# Editing a minibinder against a DUF2914 domain

The binder covers a surface made mostly of strands, with nonpolar side chains running between charged ones, on a DUF2914 domain-containing protein from Desulfobacterales.

Target sequence: MIVICALLCTGLLFIDPYKGNAQPPDVVLSHAVICESIQSYQPVNPAVVFSMARGEVFCFSHFDPVRIKTPIFHKWYKQDKLIFTMRLVLTPPNWSSFSRIQLRDADKGPWRVEIQDVDGNRLKTLRFSITD

Starting minibinder: MSDEKLSLDEMLELLDELIFEEAAERSLNIELEQSWVRQLDDGSFLPGARVSGLSGDEVERIKAETVSDPEQVRSSIKRFVKSIPIQ

Structure prediction before any mutation:
């Protein structure tokens, strides 16, 4: 008589239930916008069209919860070309961060910011344009 | 074309790697809070970082922005990293 199968399964009874099911994500993006400025870590005048006259544009993101200290990325594309990438470390229990660019004369046209997690998953895509 | 045309993401990874290598050479524990690379229209680039030490009091946050040579990416990033006054 062989009871090998019973002995092999005993160790599995101590596994973390989250290992056998989908685990809660380490970070949850709760709010993200492109905006004209940041005041006290809050976005001001979110929009999808921005004037060159402002001279700068911001990307704001707020994560709640943040379960572990870990980075996320803001990746800025001008006309589908990545031109600015920023790594931003998030700290528990929640975290707001932002990135910005200074506008240059060649910066008119369509843009997007991709917000990605540490594994490269796209959490959000924020599209906007720069005009006169 | 000598420096193996690095993507912007590859430049950021190199920047982060070199920051931690420099900290290790100095026997420092650091926190890399932020790092970035922007590429300009002429092909030059702007690296940047915000670094905090675990002891806090001995490491200052630094904005060190230097327009860098796109034809010598690794050496430009290494020079930038050595300019960060990390402790």
């Amino acid at each position: 008589m062989i009871v090998i199968c019973a002995l092999l399964c005993t160790g599995l009874l101590f596994i973390d239930p989250y290992k056998g099911n989908a685990q809660p994500p380490d970070v949850v993006l709760s709010h993200a916008v492109i905006c004209e400025s940041i005041q006290s870590y809050q976005p001001v005048n979110p929009a999808v069209v921005f004037s060159m006259a402002r001279g700068e544009v911001f990307c704001f993101s707020h994560f709640d919860p943040v379960r572990i200290k870990t980075p996320i990325f803001h990746k800025w594309y001008k006309q589908d070309k990545l031109i600015f990438t920023m790594r931003l470390v998030l700290t528990p229990p929640n975290w707001s961060s932002f990135s910005r660019i200074q506008l240059r004369d060649a910066d008119k046209g369509p843009w997007r910011v991709e917000i990605q997690d540490v594994d490269g998953n796209r959490l959000k895509t924020l599209r906007f344009s720069i005009t006169d | 074309m000598s420096d193996e045309k690095l993507s912007l993401d590859e430049m950021l990874e190199l920047l982060d790697e070199l920051i931690f290598e420099e900290a290790a050479e100095r026997s420092l524990n650091i926190e890399l809070e932020q790092s970035w690379v922007r590429q300009l229209d002429d092909g030059s680039f702007l690296p940047g970082a915000r670094v905090s030490g675990l002891s806090g009091d001995e490491v200052e946050r630094i904005k060190a922005e230097t327009v860098s040579d796109p034809e010598q990416v690794r050496s430009s990033i290494k020079r930038f990293v050595k300019s960060i006054p990390i402790q």

The binder's first strand pairs with the target's Ile83–Val89 strand, and its first helix lies alongside. All structures and outcomes here are computed, not measured. Each candidate edits the parent sequence, the best binder so far, and is compared with it.

## p.Phe45Arg + p.Asp69Ser

Problem: Neither Phe45, in the second strand, nor loop residue Asp69 steadily touches the target. True or false: these edits barely change predicted binding.

Solution: False; it deteriorates sharply, and no reliable pose emerges. Interface contacts do not explain why.

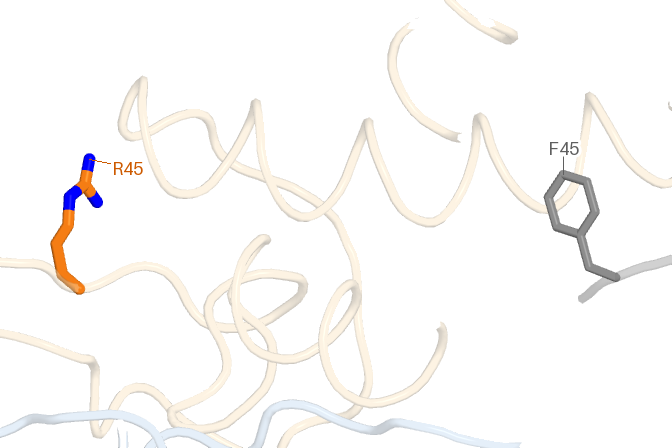
p.Phe45Arg on the parent's pose, with the old side chain gray, the new one orange, and no target residue (blue elsewhere) near enough to draw. Dashes in these pictures mark polar contacts in a single prediction; the text goes by what most predictions agree on, which may be fewer bonds.

## p.Leu8His + p.Asp16Tyr

Problem: In the first helix, Leu8 packs against target residues Leu82 through Thr85, and Asp16 forms a salt bridge with target Arg87. Does predicted binding go up, go down or stay flat?

Solution: Down. His8 keeps the packing and hydrogen-bonds to target Thr85, but Tyr16 only grazes Arg87. The new bond may not repay what is lost.

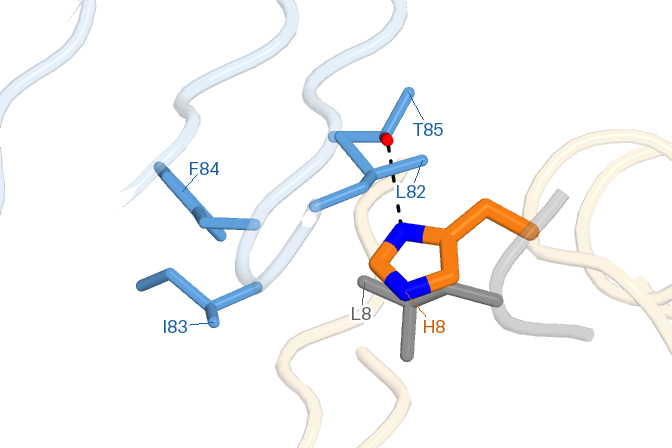
p.Leu8His beside target Leu82 through Thr85.

## p.Asp16Asn + p.Glu33Arg + p.Ser35Lys

Problem: Asp16 bridges to target Arg87, while first-strand Glu33 and Ser35 make backbone hydrogen bonds with target Val89 and Arg87. Does modelled binding survive intact?

Solution: No, it weakens greatly, with no trustworthy pose. Added positive charge near target Arg87 is a plausible cause.

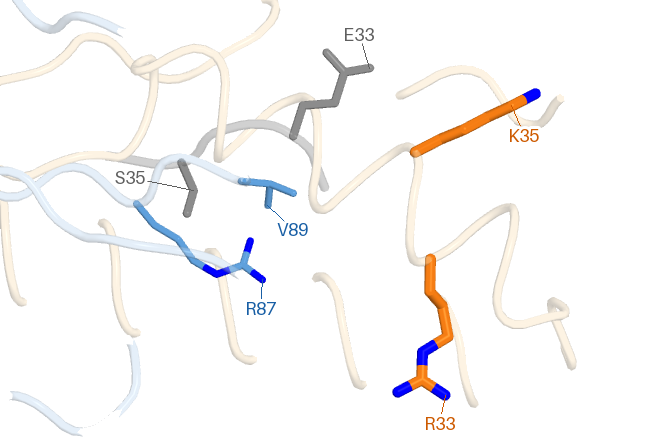
p.Glu33Arg + p.Ser35Lys on the parent's pose, near target Arg87 and Val89.

## p.Leu8Phe + p.Arg38Asp

Problem: Leu8 rests on target Leu82 through Thr85. First-strand Arg38 packs against target Ile83, Phe84 and Ile101, bonds to Gln102's backbone and pairs with Asp107. Do the edits affect predicted binding at all?

Solution: Yes, they weaken it severely. Phe8 touches only target Leu82 and Ile83, and Asp38 only Phe84. Aspartate probably lacks both the reach and the charge this site suits.

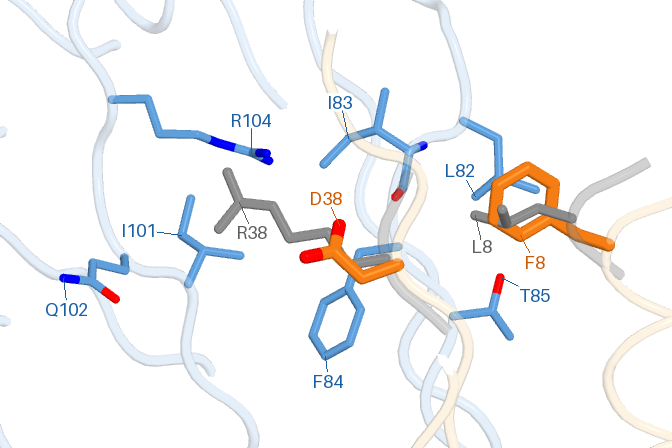
p.Leu8Phe + p.Arg38Asp with target Leu82 through Thr85, Ile101, Gln102 and Arg104.

## p.Leu8Tyr + p.Leu12Gly + p.Trp36Phe

Problem: Leu8 covers target Leu82 through Thr85, its helix neighbor Leu12 meets target Phe73 and Thr85, and strand residue Trp36 lies on target Phe84 and Met86. True or false: predicted binding hardly moves.

Solution: False; it collapses, leaving the pose uncertain. Glycine and the smaller ring at 36 likely remove needed packing.

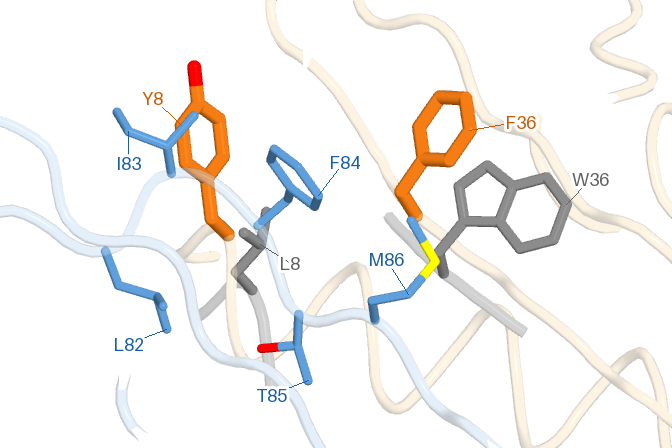
p.Leu8Tyr + p.Trp36Phe by target Leu82 through Met86.

## p.Leu12Phe + p.Leu40Phe + p.Leu46Phe

Problem: Leu12 contacts target Phe73 and Thr85. On the strands, Leu40 leans on target Arg104, which Leu46 just brushes. Is computed binding up, down or flat?

Solution: Down. The old contacts persist and Phe12 also reaches target Arg87, so contacts alone leave the decline unexplained.

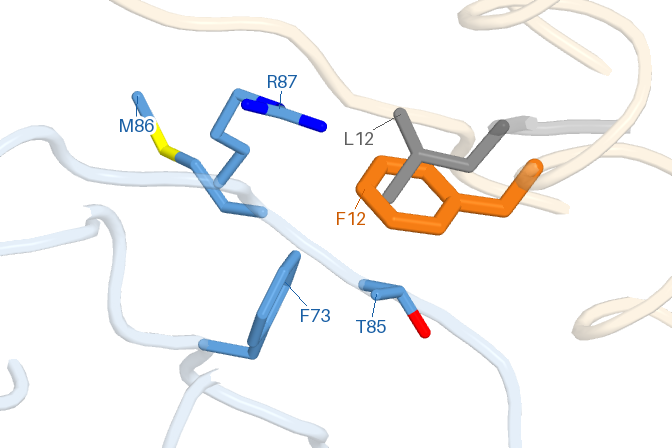
p.Leu12Phe among target Phe73, Thr85, Met86 and Arg87.

## p.Glu33Leu + p.Arg38Tyr

Problem: Glu33 pairs with target Val89's backbone, and Arg38 reaches across target Ile83, Phe84 and Ile101 to Gln102 and Asp107. Does predicted binding come through intact?

Solution: No, it weakens. Leu33 keeps the backbone bond, but Tyr38 retains only target Ile83 and Phe84. A ring seems a poor substitute for arginine's charged tip.

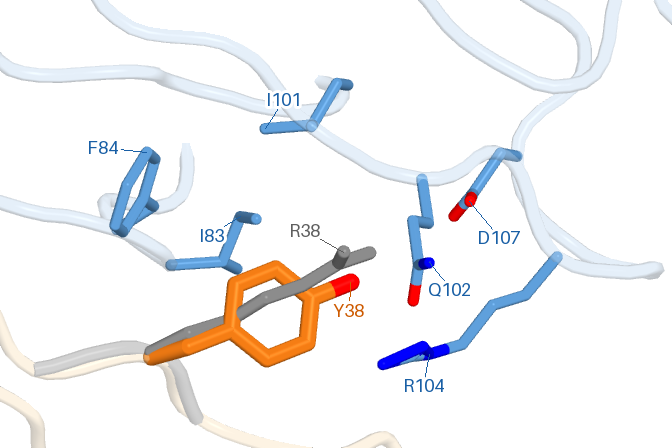
p.Arg38Tyr with target Ile83, Phe84, Ile101, Gln102 and Asp107.

## p.Asp9Trp + p.Leu12Phe

Problem: Helix residue Asp9 forms a salt bridge with target Lys75, and Leu12 sits on target Phe73 and Thr85. Does this pair do anything to modelled binding?

Solution: Yes, it weakens it greatly. Trp9 finds no steady partner. Phe12 adds target Arg87, but binder Leu8 loses most of its packing, suggesting that the bulky rings unseat the helix.

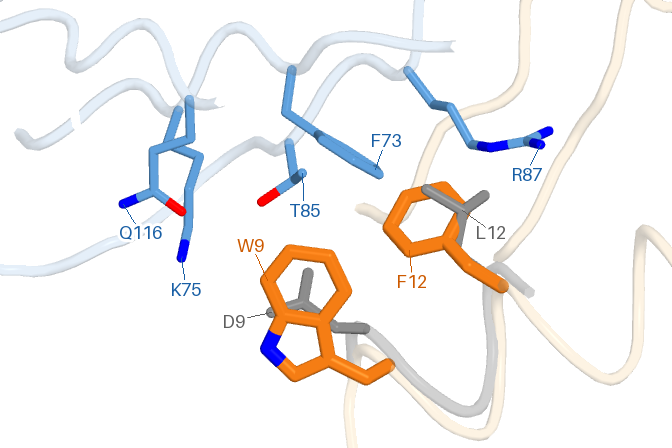
p.Asp9Trp + p.Leu12Phe near target Phe73, Lys75, Thr85 and Arg87, with the old binder laid onto the new pose.

## p.Leu8Gln + p.Asp41Ser

Problem: Leu8 lies against target Leu82 through Thr85, and loop residue Asp41 pairs with target Lys78. True or false: expected binding changes very little.

Solution: False; it deteriorates. Gln8 hydrogen-bonds to target Leu82 and Thr85 but leaves Ile83 and Phe84, while Ser41 loses the salt bridge. Either loss could outweigh the new bonds.

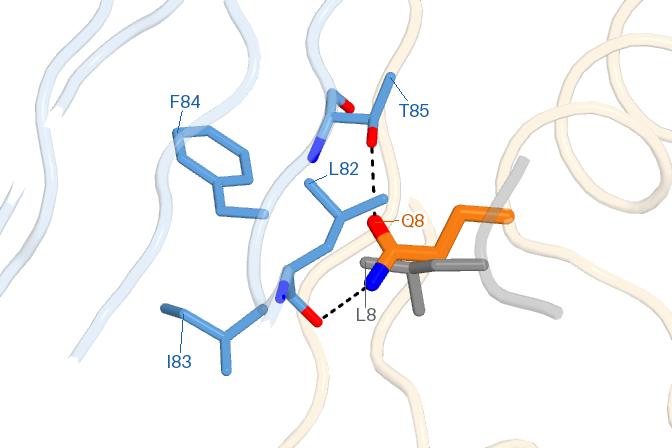
p.Leu8Gln beside target Leu82 through Thr85.

## p.Asp16Val + p.Glu31Asp + p.Pro47Val

Problem: Asp16 pairs with target Arg87, and loop residue Glu31 packs and pairs with target Lys69. Second-strand Pro47 has no steady target contact. Up, down or flat for predicted binding?

Solution: Up, and this becomes the parent sequence. Val16 and binder Leu12 now pack against target Arg87, Asp31 keeps the salt bridge, and Val47 stays clear. Covering arginine's nonpolar stem may help, as may valine's preference for strands, but no edit is isolated.

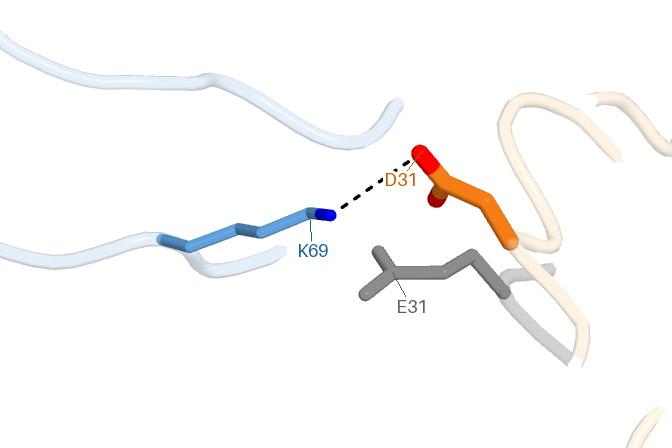
p.Glu31Asp facing target Lys69.

## p.Val37Pro + p.Asp41Arg + p.Arg61Glu

Problem: First-strand Val37 bonds to target Thr85's backbone, Asp41 pairs with target Lys78, and third-strand Arg61 sits near target Arg100. Does computed binding hold up?

Solution: No, it falls steeply, without a dependable pose. Proline lacks a backbone NH and probably disrupts strand pairing, while Arg41 may repel target Lys78.

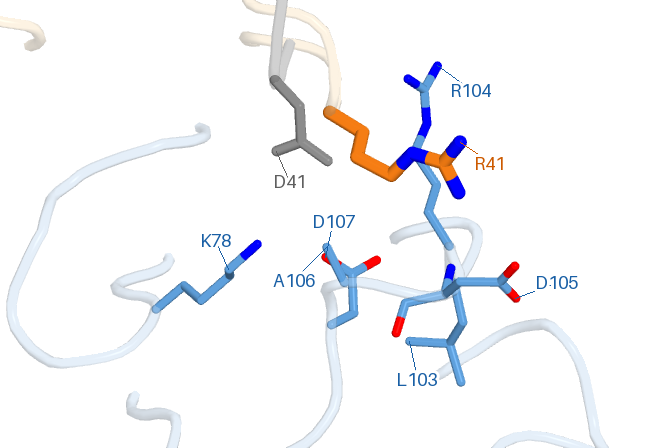
p.Asp41Arg on the parent's pose, near target Lys78, Arg104 and Asp107.

## p.Leu12Arg + p.Gln34Asp

Problem: Leu12 touches target Phe73, Thr85 and Arg87, and first-strand Gln34 lies over target Met86 and Leu88. Does predicted binding respond at all?

Solution: Yes, it weakens drastically, and the binder cannot be placed reliably. Both edits put charge against nonpolar surface, which is likely costly.

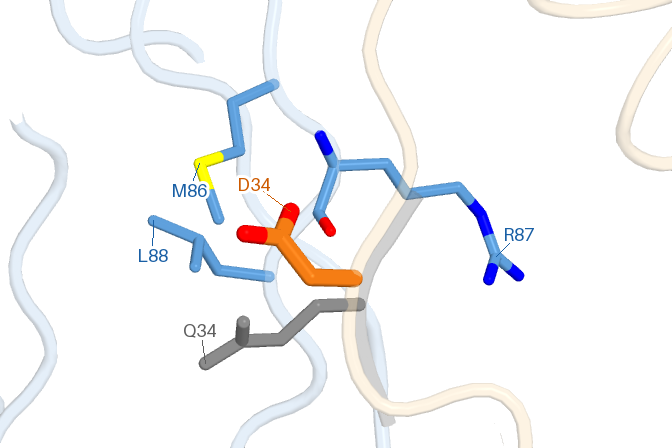
p.Gln34Asp on the parent's pose, by target Met86, Arg87 and Leu88.

## p.Asp9Phe + p.Leu12Asp

Problem: Asp9 pairs with target Lys75, while Leu12 covers target Phe73, Thr85 and Arg87. True or false: modelled binding stays about the same.

Solution: False; it deteriorates badly, with no convincing pose. The helix presumably needs its acidic and nonpolar side chains the original way round.

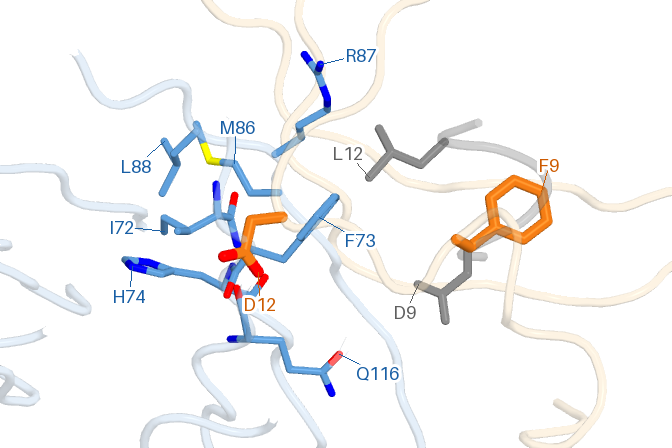
p.Asp9Phe + p.Leu12Asp on the parent's pose, near target Phe73 and Arg87.

## p.Phe45Arg + p.Glu58Lys

Problem: Neither Phe45 nor third-strand Glu58 makes steady contact with the target. Is predicted binding up, down or flat?

Solution: Up, giving a new parent sequence. Neither new residue makes steady contact, so the effect is probably indirect. Binder Asp9 gains a hydrogen bond to target Thr85, binder Gln39 packs against target Ile83, and Leu12 leaves target Arg87. The earlier decline with p.Phe45Arg may therefore reflect p.Asp69Ser or the different parent.

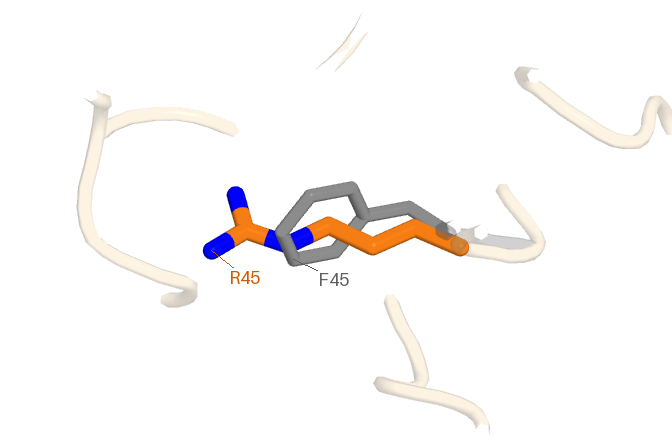
p.Phe45Arg, with no target residue close enough to draw.

## p.Leu12Pro + p.Leu40Met

Problem: Leu12 packs against target Phe73 and Thr85, and Leu40 now only skims target Arg104. Does expected binding survive intact?

Solution: No, it weakens greatly. Met40 still skims, but Pro12 loses target Phe73, and binder Asp9 loses its bond to target Thr85. Proline likely distorts the helix, despite a new salt bridge from binder Glu13 to target Arg87.

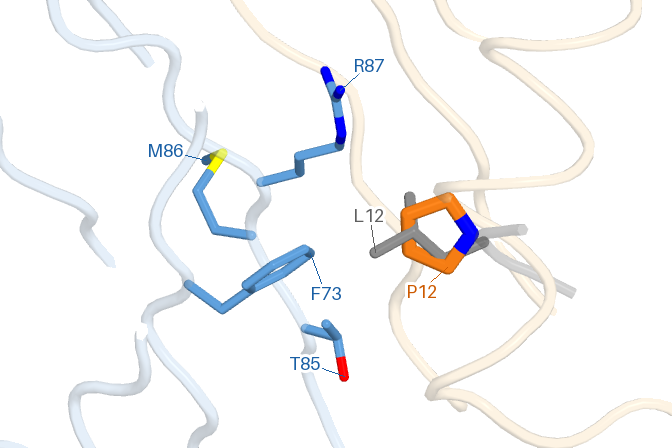
p.Leu12Pro among target Phe73, Thr85, Met86 and Arg87.

## p.Asp31Gln + p.Ser35Lys

Problem: Asp31 pairs with target Lys69, and Ser35 bonds to target Arg87's backbone. Do these edits matter to predicted binding?

Solution: Yes, they weaken it sharply, and no credible pose remains. Glutamine cannot form the salt bridge, and lysine may crowd or repel target Arg87.

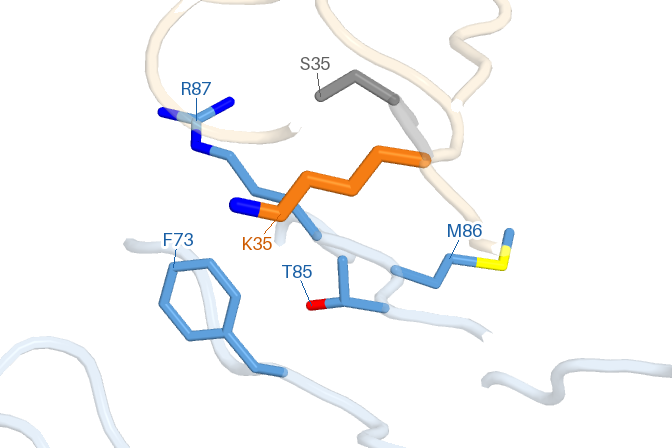
p.Ser35Lys on the parent's pose, near target Phe73, Thr85 and Arg87.

## p.Leu8Phe + p.Leu32Ala + p.Leu46Ala

Problem: Leu8 now contacts target Leu82 and Ile83, loop residue Leu32 grazes target Arg87 and Val89, and Leu46 has no steady target partner. True or false: computed binding scarcely changes.

Solution: False; it deteriorates. Phe8 adds target Phe84, but binder Asp9 loses target Thr85, and Asp31 trades target Lys69 for Arg87. The alanines change no direct contacts, though they may loosen the binder's own packing.

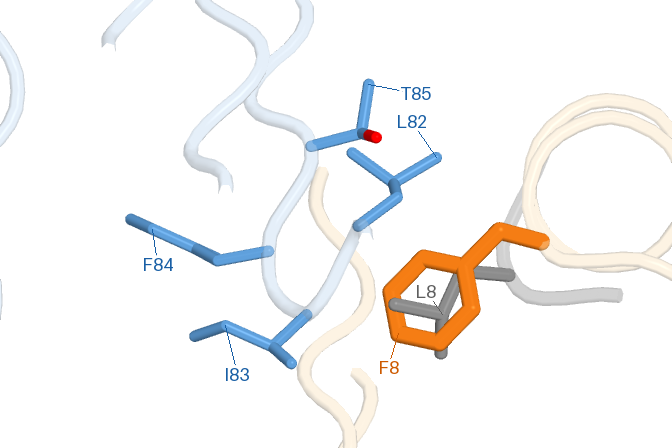
p.Leu8Phe beside target Leu82 through Thr85.

## p.Leu12Glu + p.Glu33Arg

Problem: Leu12 rests on target Phe73 and Thr85, and Glu33 pairs with target Val89's backbone. Does predicted binding go up, go down or stay flat?

Solution: Far down, and the pose shifts. Glu12 has no steady contact, while Arg33 loses the backbone bond and merely brushes target Arg87 through Val89. The new charges probably unsettle both helix and strand.

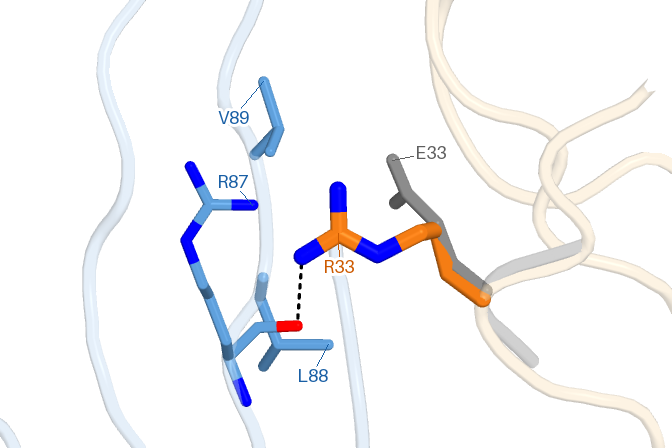
p.Glu33Arg near target Arg87, Leu88 and Val89, with the old binder laid onto the new pose.

## What this target wants

The best design carries p.Asp16Val + p.Glu31Asp + p.Pro47Val + p.Phe45Arg + p.Glu58Lys. It is predicted to bind better than the start, with a confidently modelled interface.

Final sequence: MSDEKLSLDEMLELLVELIFEEAAERSLNIDLEQSWVRQLDDGSRLVGARVSGLSGDKVERIKAETVSDPEQVRSSIKRFVKSIPIQ

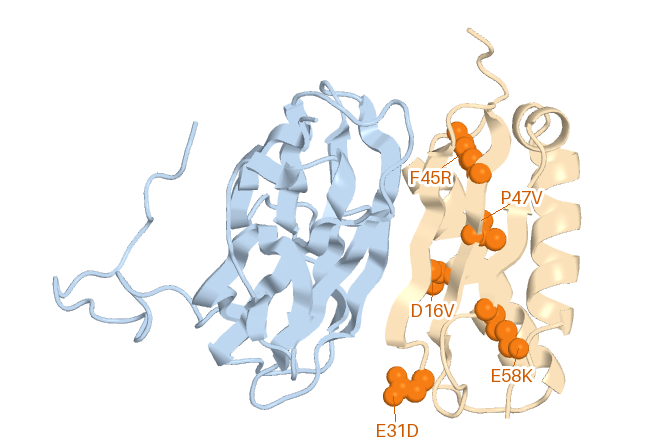
The final complex, with the target pale blue, the binder pale orange and the changed side chains as orange spheres.

Because edits come in groups, lessons about single positions are inferences. The predictions favor a binder strand whose backbone at 33, 35, 37 and 39 pairs with target Val89, Arg87, Thr85 and Ile83. Along it, Gln34 and Trp36 cover target Phe84, Met86 and Leu88, while Arg38 combines nonpolar reach with a positive tip for target Asp107.

On the helix, they favor leucine at 8 and 12, since every candidate replacing either fares worse, and accept valine at 16 against target Arg87. Acidic side chains at binder positions 9, 31 and 41 meet target Lys75, Lys69 and Lys78.

The models argue against proline in the contacting helix or strand, bulky rings at 8, 9 or 12, charge at 12 or 34, and positive side chains at 33, 35 or 41.